# Changing a nanobody against a GNAT acetyltransferase

The target is a GNAT family acetyltransferase from Pseudomonadota. Its site includes a largely hydrophobic patch around Leu24, Val40 and Phe82, with Arg56, Arg79 and His137 nearby. The binder, a nanobody numbered sequentially, meets it mainly through CDR3.

Target: MAIEIRAADEEDAGGISEVIVAALRTTNAKDYSQAVIEQVETSFSPSAVAVLIGKRMVFVALEGNTVIGTASLDGQVVRTVFVRPQSHGQGIGSLLMNTVEQTARRLGIETLSVPSSVTAELFYKRLGYSAVRETFHGEERTIVMERYLMSSDLA

Starting binder: EVQLVESGGGLVQAGGSLRLSCAASGFTFSDYETTWYRQAPGKEREWVAAIDDDGIITYADSVKGRFTISRDNSKNTVYLQMNSLKPEDTAVYYCNVSDFRYGPFEIFYWGQGTQVTVSS

This is the structural model for those sequences.
Amino acid sequence: MAIEIRAADEEDAGGISEVIVAALRTTNAKDYSQAVIEQVETSFSPSAVAVLIGKRMVFVALEGNTVIGTASLDGQVVRTVFVRPQSHGQGIGSLLMNTVEQTARRLGIETLSVPSSVTAELFYKRLGYSAVRETFHGEERTIVMERYLMSSDLA
Amino acid sequence: EVQLVESGGGLVQAGGSLRLSCAASGFTFSDYETTWYRQAPGKEREWVAAIDDDGIITYADSVKGRFTISRDNSKNTVYLQMNSLKPEDTAVYYCNVSDFRYGPFEIFYWGQGTQVTVSS
Repeated sequence: MAIEIRAADEEDAGGISEVIVAALRTTNAKDYSQAVIEQVETSFSPSAVAVLIGKRMVFVALEGNTVIGTASLDGQVVRTVFVRPQSHGQGIGSLLMNTVEQTARRLGIETLSVPSSVTAELFYKRLGYSAVRETFHGEERTIVMERYLMSSDLA
Repeated sequence: EVQLVESGGGLVQAGGSLRLSCAASGFTFSDYETTWYRQAPGKEREWVAAIDDDGIITYADSVKGRFTISRDNSKNTVYLQMNSLKPEDTAVYYCNVSDFRYGPFEIFYWGQGTQVTVSS
């Protein structure tokens, strides 16, 4: 089945929430306390995601009618990049990031940043991002990575 | 424990001004993005203005030029200055803080809201 990437609308909020919660519970569950897991789930409920769709430039990757991935652009910051765990290894994250970067270029954004997990750092490095700082919450490490975008992607 | 308390709402005539405050305990505003949202009766909650941890400010088109968000780090307080108020600005205004320190995940904290009523 072909993968479609498009801007999200409010009807996608449920599918986006499911992708995020699946990633939290299967990929990252052992790295966070139960209290943090519950707060993240509340922060990405379908209604909360609908609010974010109204504030950010949110994209979905679809396989048929099923949301299998999401990414967003929040000013100069790439946020909420997740691919459904069963869909890993198909380049969906790269397709989403390509769309985000093209959108950022069209908006005149010169630098993108992304808060990366340790696990995702190599993925962003392959896309041309470099680590610029780390932050910690408890023992969880976030690697803030940046990429300078050229003002024309024809260069 | 993180707590956010909005204040400064009230009744004001069209064309008037109000200044909303969001005071925080349990965290420091300069480390986070703060967003003002509003919700009119029967409407969906919508964002209004945001200031991120780097101090970058954005506004919704409907308030651009009339509203100003600011942060006073010495008072650990975020403000929303609302000028040239219109009846359409009538809503409950909420302060929201985004905690981005959980890798690719985020946690949002909300205040209780403050009512703004603009009469014509």

All structures and binding outcomes here come from computation, not experiment.

## 1. E106L

The binder's CDR3 Glu106 forms a salt bridge with target Arg56, hydrogen-bonds to Thr80 and lies against Phe44 and Arg79. With leucine there, binding is expected to decrease relative to the starting design. No reliable pose emerges, probably because leucine can replace neither polar interaction.

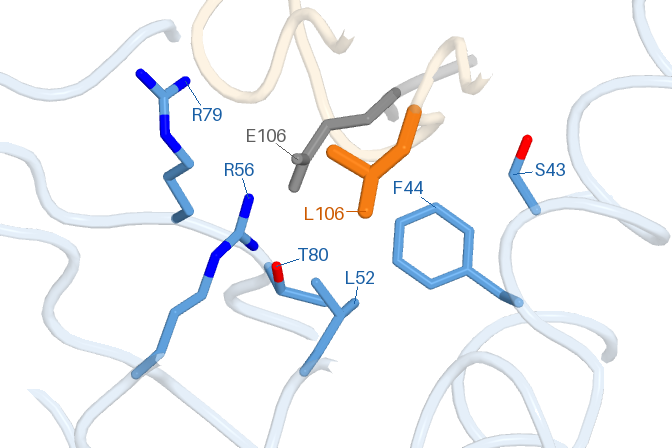
E106L overlaid on the earlier pose near target Arg56, Arg79 and Thr80, with the old side chain gray, the new orange and the target blue. Only one of the repeated predictions is pictured each time, with dashes for its possible hydrogen bonds; some don't hold up in repeat predictions, and the text doesn't count them.

## 2. E33N, D99L and I107R

In CDR1, Glu33 pairs with target Lys55 but sits near the like-charged Asp74. In CDR3, Asp99 grazes target His137, and Ile107 rests on Val36, Gln39 and Val40. Modelled binding after these changes moves downward. The pose is uncertain; losing a salt bridge and putting charge against valines are both plausible causes.

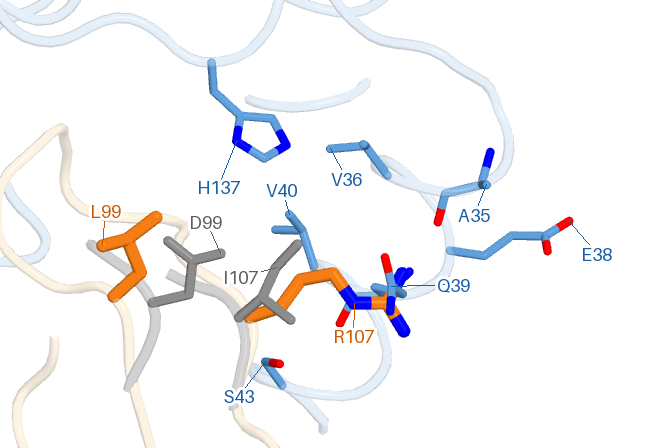
I107R and D99L overlaid on the earlier pose near target Val36, Val40 and His137.

## 3. G103R

CDR3 Gly103 makes a backbone hydrogen bond to target Thr142. With G103R, the predicted association improves, and this becomes the working design. Arg103 hydrogen-bonds to target His137 and Thr142 and, through its backbone, Tyr32, while binder Asp54 gains a salt bridge to target Arg133. These gains apparently outweigh contacts lost by binder Arg101 and Tyr102.

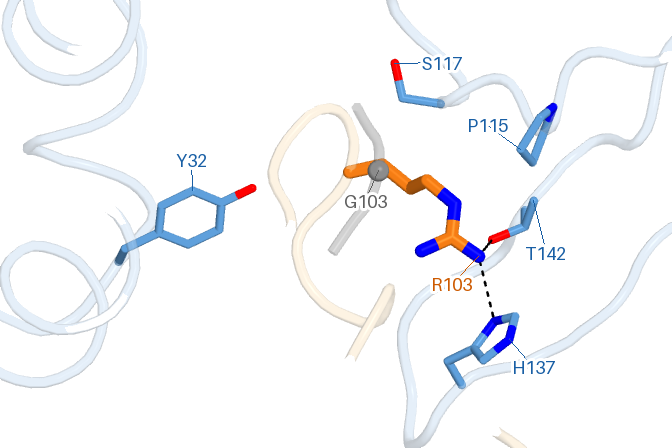
G103R beside target Tyr32, His137 and Thr142.

## 4. F105L

CDR3 Phe105 nestles among target Ile20, Ala23, Leu24, Asn28, Tyr32, Val40 and Phe82. The leucine variant is predicted to be looser than the working design. It no longer reaches Ile20 or Ala23, and the binder's Asp54 salt bridge disappears. In this setting, leucine may underfill the pocket.

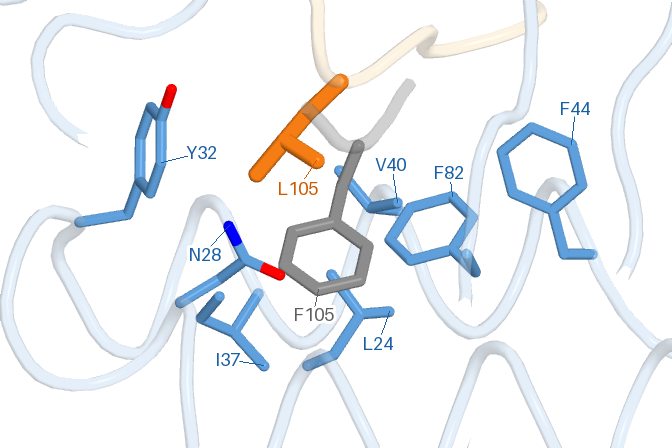
F105L among target Leu24, Tyr32, Val40 and Phe82.

## 5. A50F, D54T and R103W

In CDR2, Ala50 only brushes target Lys55 and Asp54 pairs with Arg133; the binder's Arg103 bonds to target Tyr32, His137 and Thr142. The computed effect on binding is a reduction. Phe50 now leans on target Lys55, Trp103 moves to Pro115, Ser116 and Ser117, and Thr54 has no lasting partner. The new packing perhaps fails to repay the lost polar bonds.

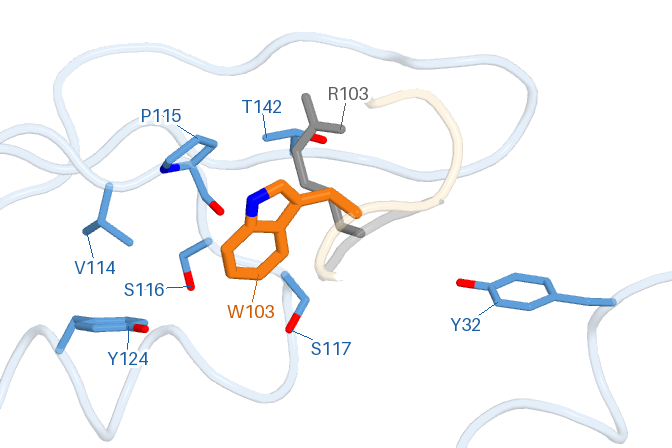
R103W near target Pro115, Ser116 and Ser117.

## 6. R101T

CDR3 Arg101 lies against target His137. Given R101T, the binder is predicted to bind far worse. It has no dependable pose, and threonine may simply be too short to reach the histidine.

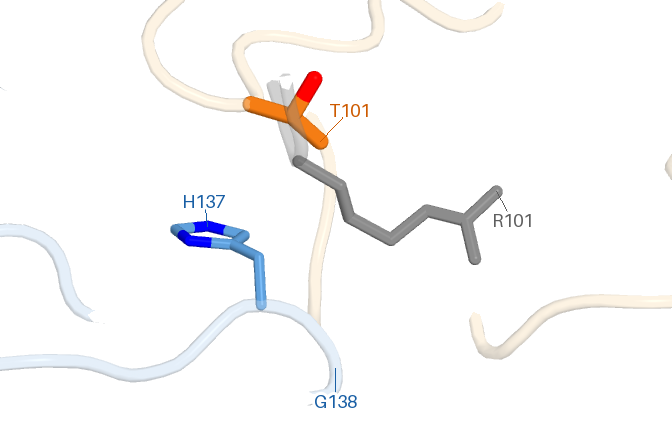
R101T overlaid on the earlier pose beside target His137 and Gly138.

## 7. R101F

Here the same arginine on target His137 becomes phenylalanine. Binding is expected to fall sharply relative to the working design, again without a settled pose. Bulk alone seems insufficient, so arginine's charge or flexible reach probably matters.

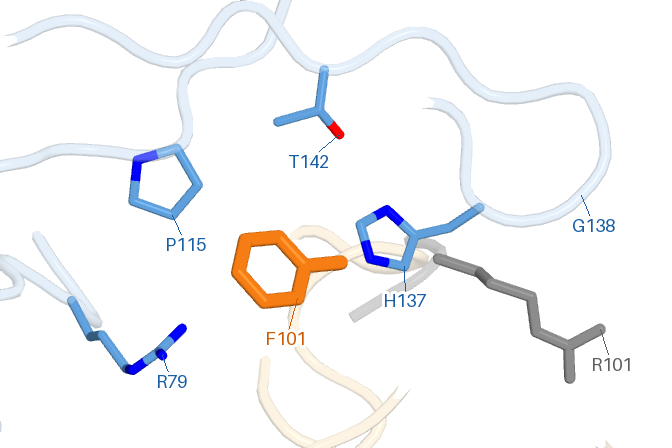
R101F overlaid on the earlier pose near target Arg79, His137 and Thr142.

## 8. R101F, R103Q and I107V

These changes replace the binder's Arg101 on target His137, Arg103 at Tyr32, His137 and Thr142, and Ile107 on Gln39 and Val40. Modelled binding moves steeply downward, and the pose is unreliable. R101F does as much alone, so we learn little about the other two.

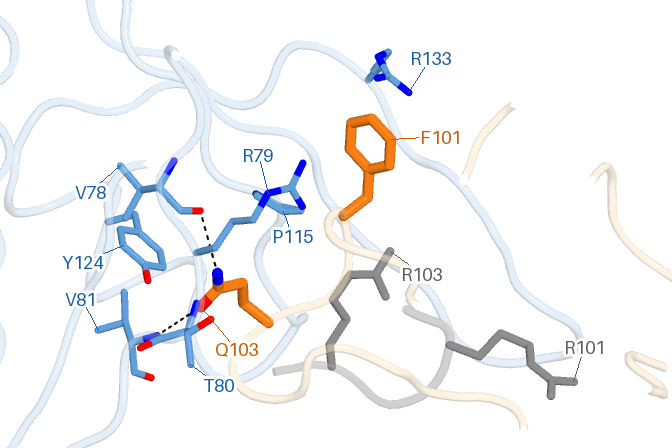
R103Q and R101F with target Arg79, Pro115 and Arg133.

## 9. F108H

CDR3 Phe108 touches target Ser43, Phe44 and Leu52, and its backbone hydrogen-bonds to Ser43. With F108H, the predicted association improves greatly, and the change joins G103R in the working design. His108 keeps only the Ser43 contacts. Binder Arg103 now touches target Pro115 and approaches the like-charged Arg79, while Glu106 loses its bond to target Thr80. A polar ring may suit the serine's surroundings, but the contacts do not explain so large a gain.

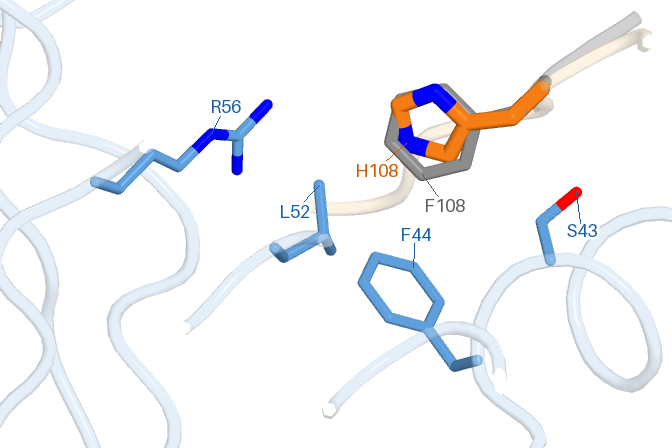
F108H beside target Ser43, Phe44 and Leu52.

## 10. F105L

With His108 in place, the binder's Phe105 still fills the pocket around target Leu24, Val40 and Phe82. Leucine here is predicted to be much looser than the working design. Target Ile20 and Ala23 again fall out of reach, consistent with poorer filling.

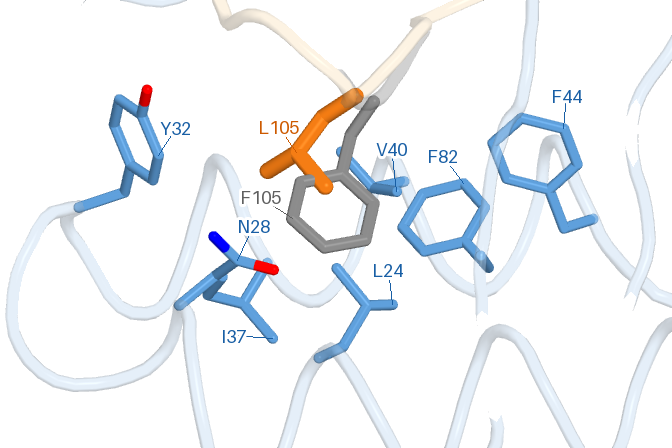
F105L among target Leu24, Asn28, Val40 and Phe82.

## 11. F100E

CDR3 Phe100 rests against target Arg79. The computed effect of F100E is a large reduction in binding, with no trustworthy pose. Although glutamate complements arginine's charge, it offers no flat face for the cation–π contact that phenylalanine may be making.

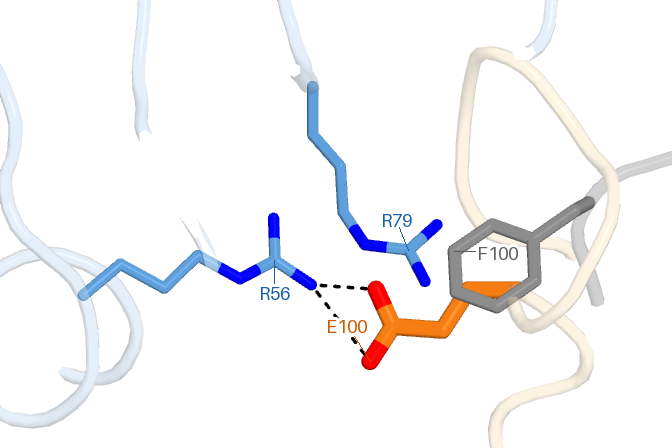
F100E near target Arg56 and Arg79.

## 12. Y102S

CDR3 Tyr102 lies on target Tyr32 and Val36, with a backbone hydrogen bond to the former. Given serine, the binder is expected to bind far worse. Its placement becomes uncertain. Serine could keep the backbone bond, so the missing ring is the likelier cause.

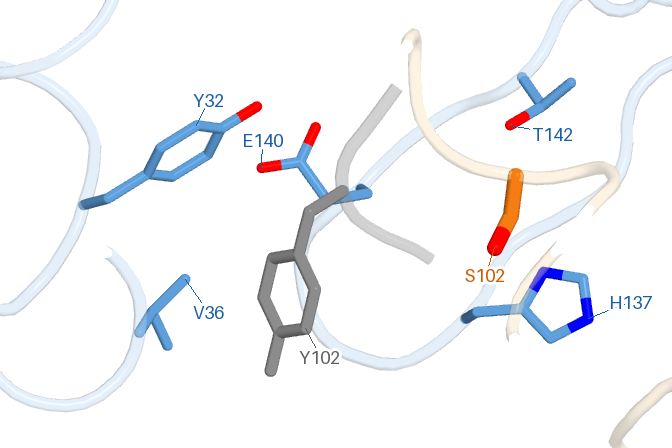
Y102S overlaid on the earlier pose near target Tyr32, Val36 and His137.

## 13. Y32F, R103G and F105L

The binder's own Tyr32, in CDR1, has no steady target contact. Its Arg103 touches target Pro115 and Thr142 near Arg79, and Phe105 occupies the hydrophobic pocket. With these changes, binding is expected to increase, and all three enter the working design.

Phe32 still has no lasting contact, and Leu105 touches only target Leu24, Tyr32 and Val40. Gly103 restores the backbone bond to target Thr142, and binder Tyr102 gains His137 and Glu140, although the Asp54 salt bridge goes. Removing repulsion from target Arg79 may help, and glycine may let the loop settle around leucine, but no single change can take the credit.

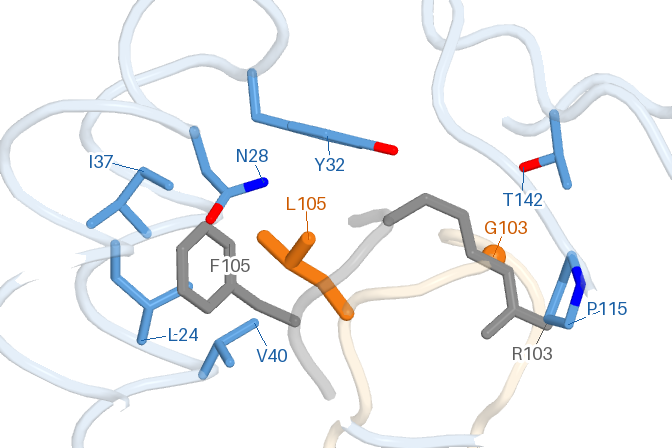
F105L and R103G with target Leu24, Tyr32, Val40 and Thr142.

## 14. F100N

The binder's Phe100 still lies on target Arg79. After F100N, modelled binding moves far downward. Asparagine scarcely reaches the arginine, and binder Glu106 regaining its bond to target Thr80 does not compensate. As with glutamate, losing the ring is the likely cost.

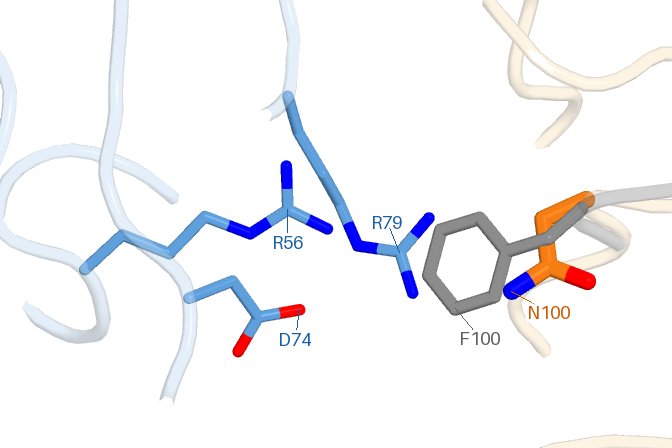
F100N near target Arg56, Asp74 and Arg79.

## 15. F100W, G103Y and L105I

The binder's Phe100 contacts target Arg79, Gly103 bonds to Thr142, and Leu105 sits on Leu24, Tyr32 and Val40. With these changes, the predicted association deteriorates badly, leaving no credible pose. Two larger side chains and a β-branch may crowd the loop, but their effects cannot be separated.

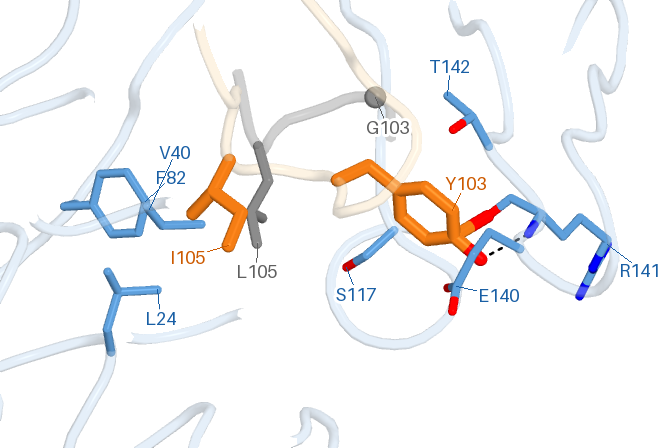
L105I and G103Y with target Leu24, Val40 and Thr142.

## 16. Y102S, G103K and L105M

The binder's Tyr102 now spans target Tyr32, Val36, His137 and Glu140, with Gly103 at Thr142 and Leu105 in the pocket. This variant is predicted to be far looser than the working design. No clear pose results, and Y102S, already costly alone, could account for that.

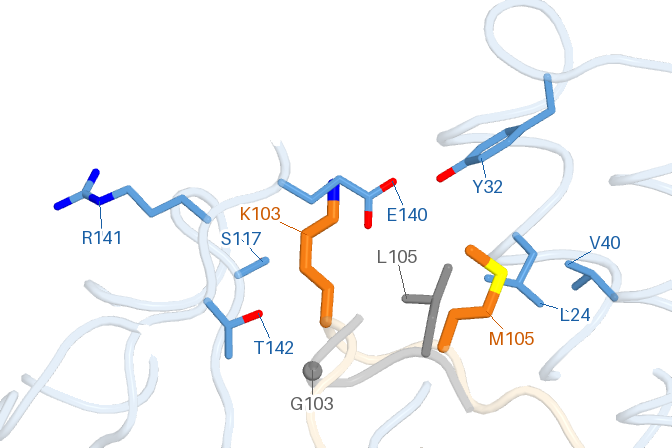
L105M and G103K with target Leu24, Tyr32, Glu140 and Thr142.

## 17. I107F

CDR3 Ile107 sits against target Gln39 and Val40. The computed effect of I107F is a large reduction in binding. The pose is unresolved, perhaps because a rigid ring fits poorly against this helix.

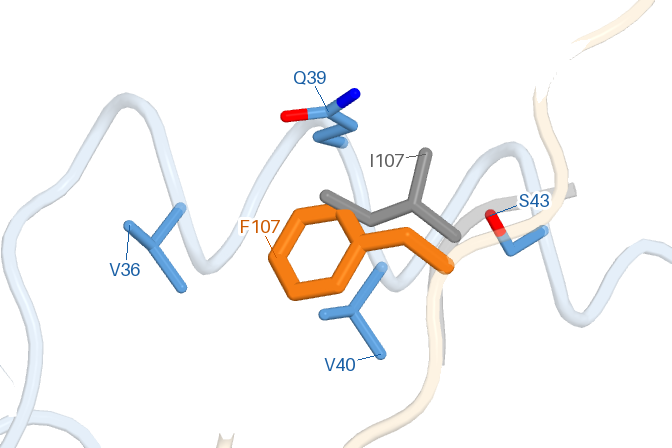
I107F beside target Val36, Gln39, Val40 and Ser43.

## What this target wants

The best design is variant 13, carrying Y32F, F105L and F108H, with glycine back at 103. Its interface is confidently modelled, and it is predicted to bind far better than the start.

Final binder: EVQLVESGGGLVQAGGSLRLSCAASGFTFSDFETTWYRQAPGKEREWVAAIDDDGIITYADSVKGRFTISRDNSKNTVYLQMNSLKPEDTAVYYCNVSDFRYGPLEIHYWGQGTQVTVSS

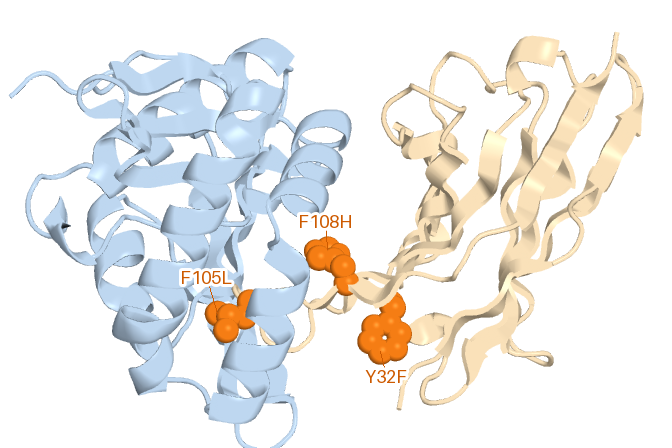
The final complex, with the target pale blue, the binder pale orange and side chains differing from the start as orange spheres.

The predictions favor a CDR3 with phenylalanine at 100 against target Arg79, arginine at 101 on His137, and tyrosine at 102 across Tyr32 and Val36. They also favor glutamate at 106 for target Arg56, isoleucine at 107 on Val40, and histidine over phenylalanine at 108 beside Ser43. Binder framework residues Tyr37, Arg45, Trp47 and Trp110 add untested contacts with target Val51 and Lys55.

Positions 103 and 105 depend on context. Arginine at 103 improves predicted binding in the starting loop, yet the best design has glycine. Position 105 appears to want a hydrophobic side chain, but leucine is favored only in the variant that also brings Gly103 and Phe32.

The predictions argue against removing the rings at 100 and 102, replacing the charges at 101 and 106, or putting phenylalanine at 107.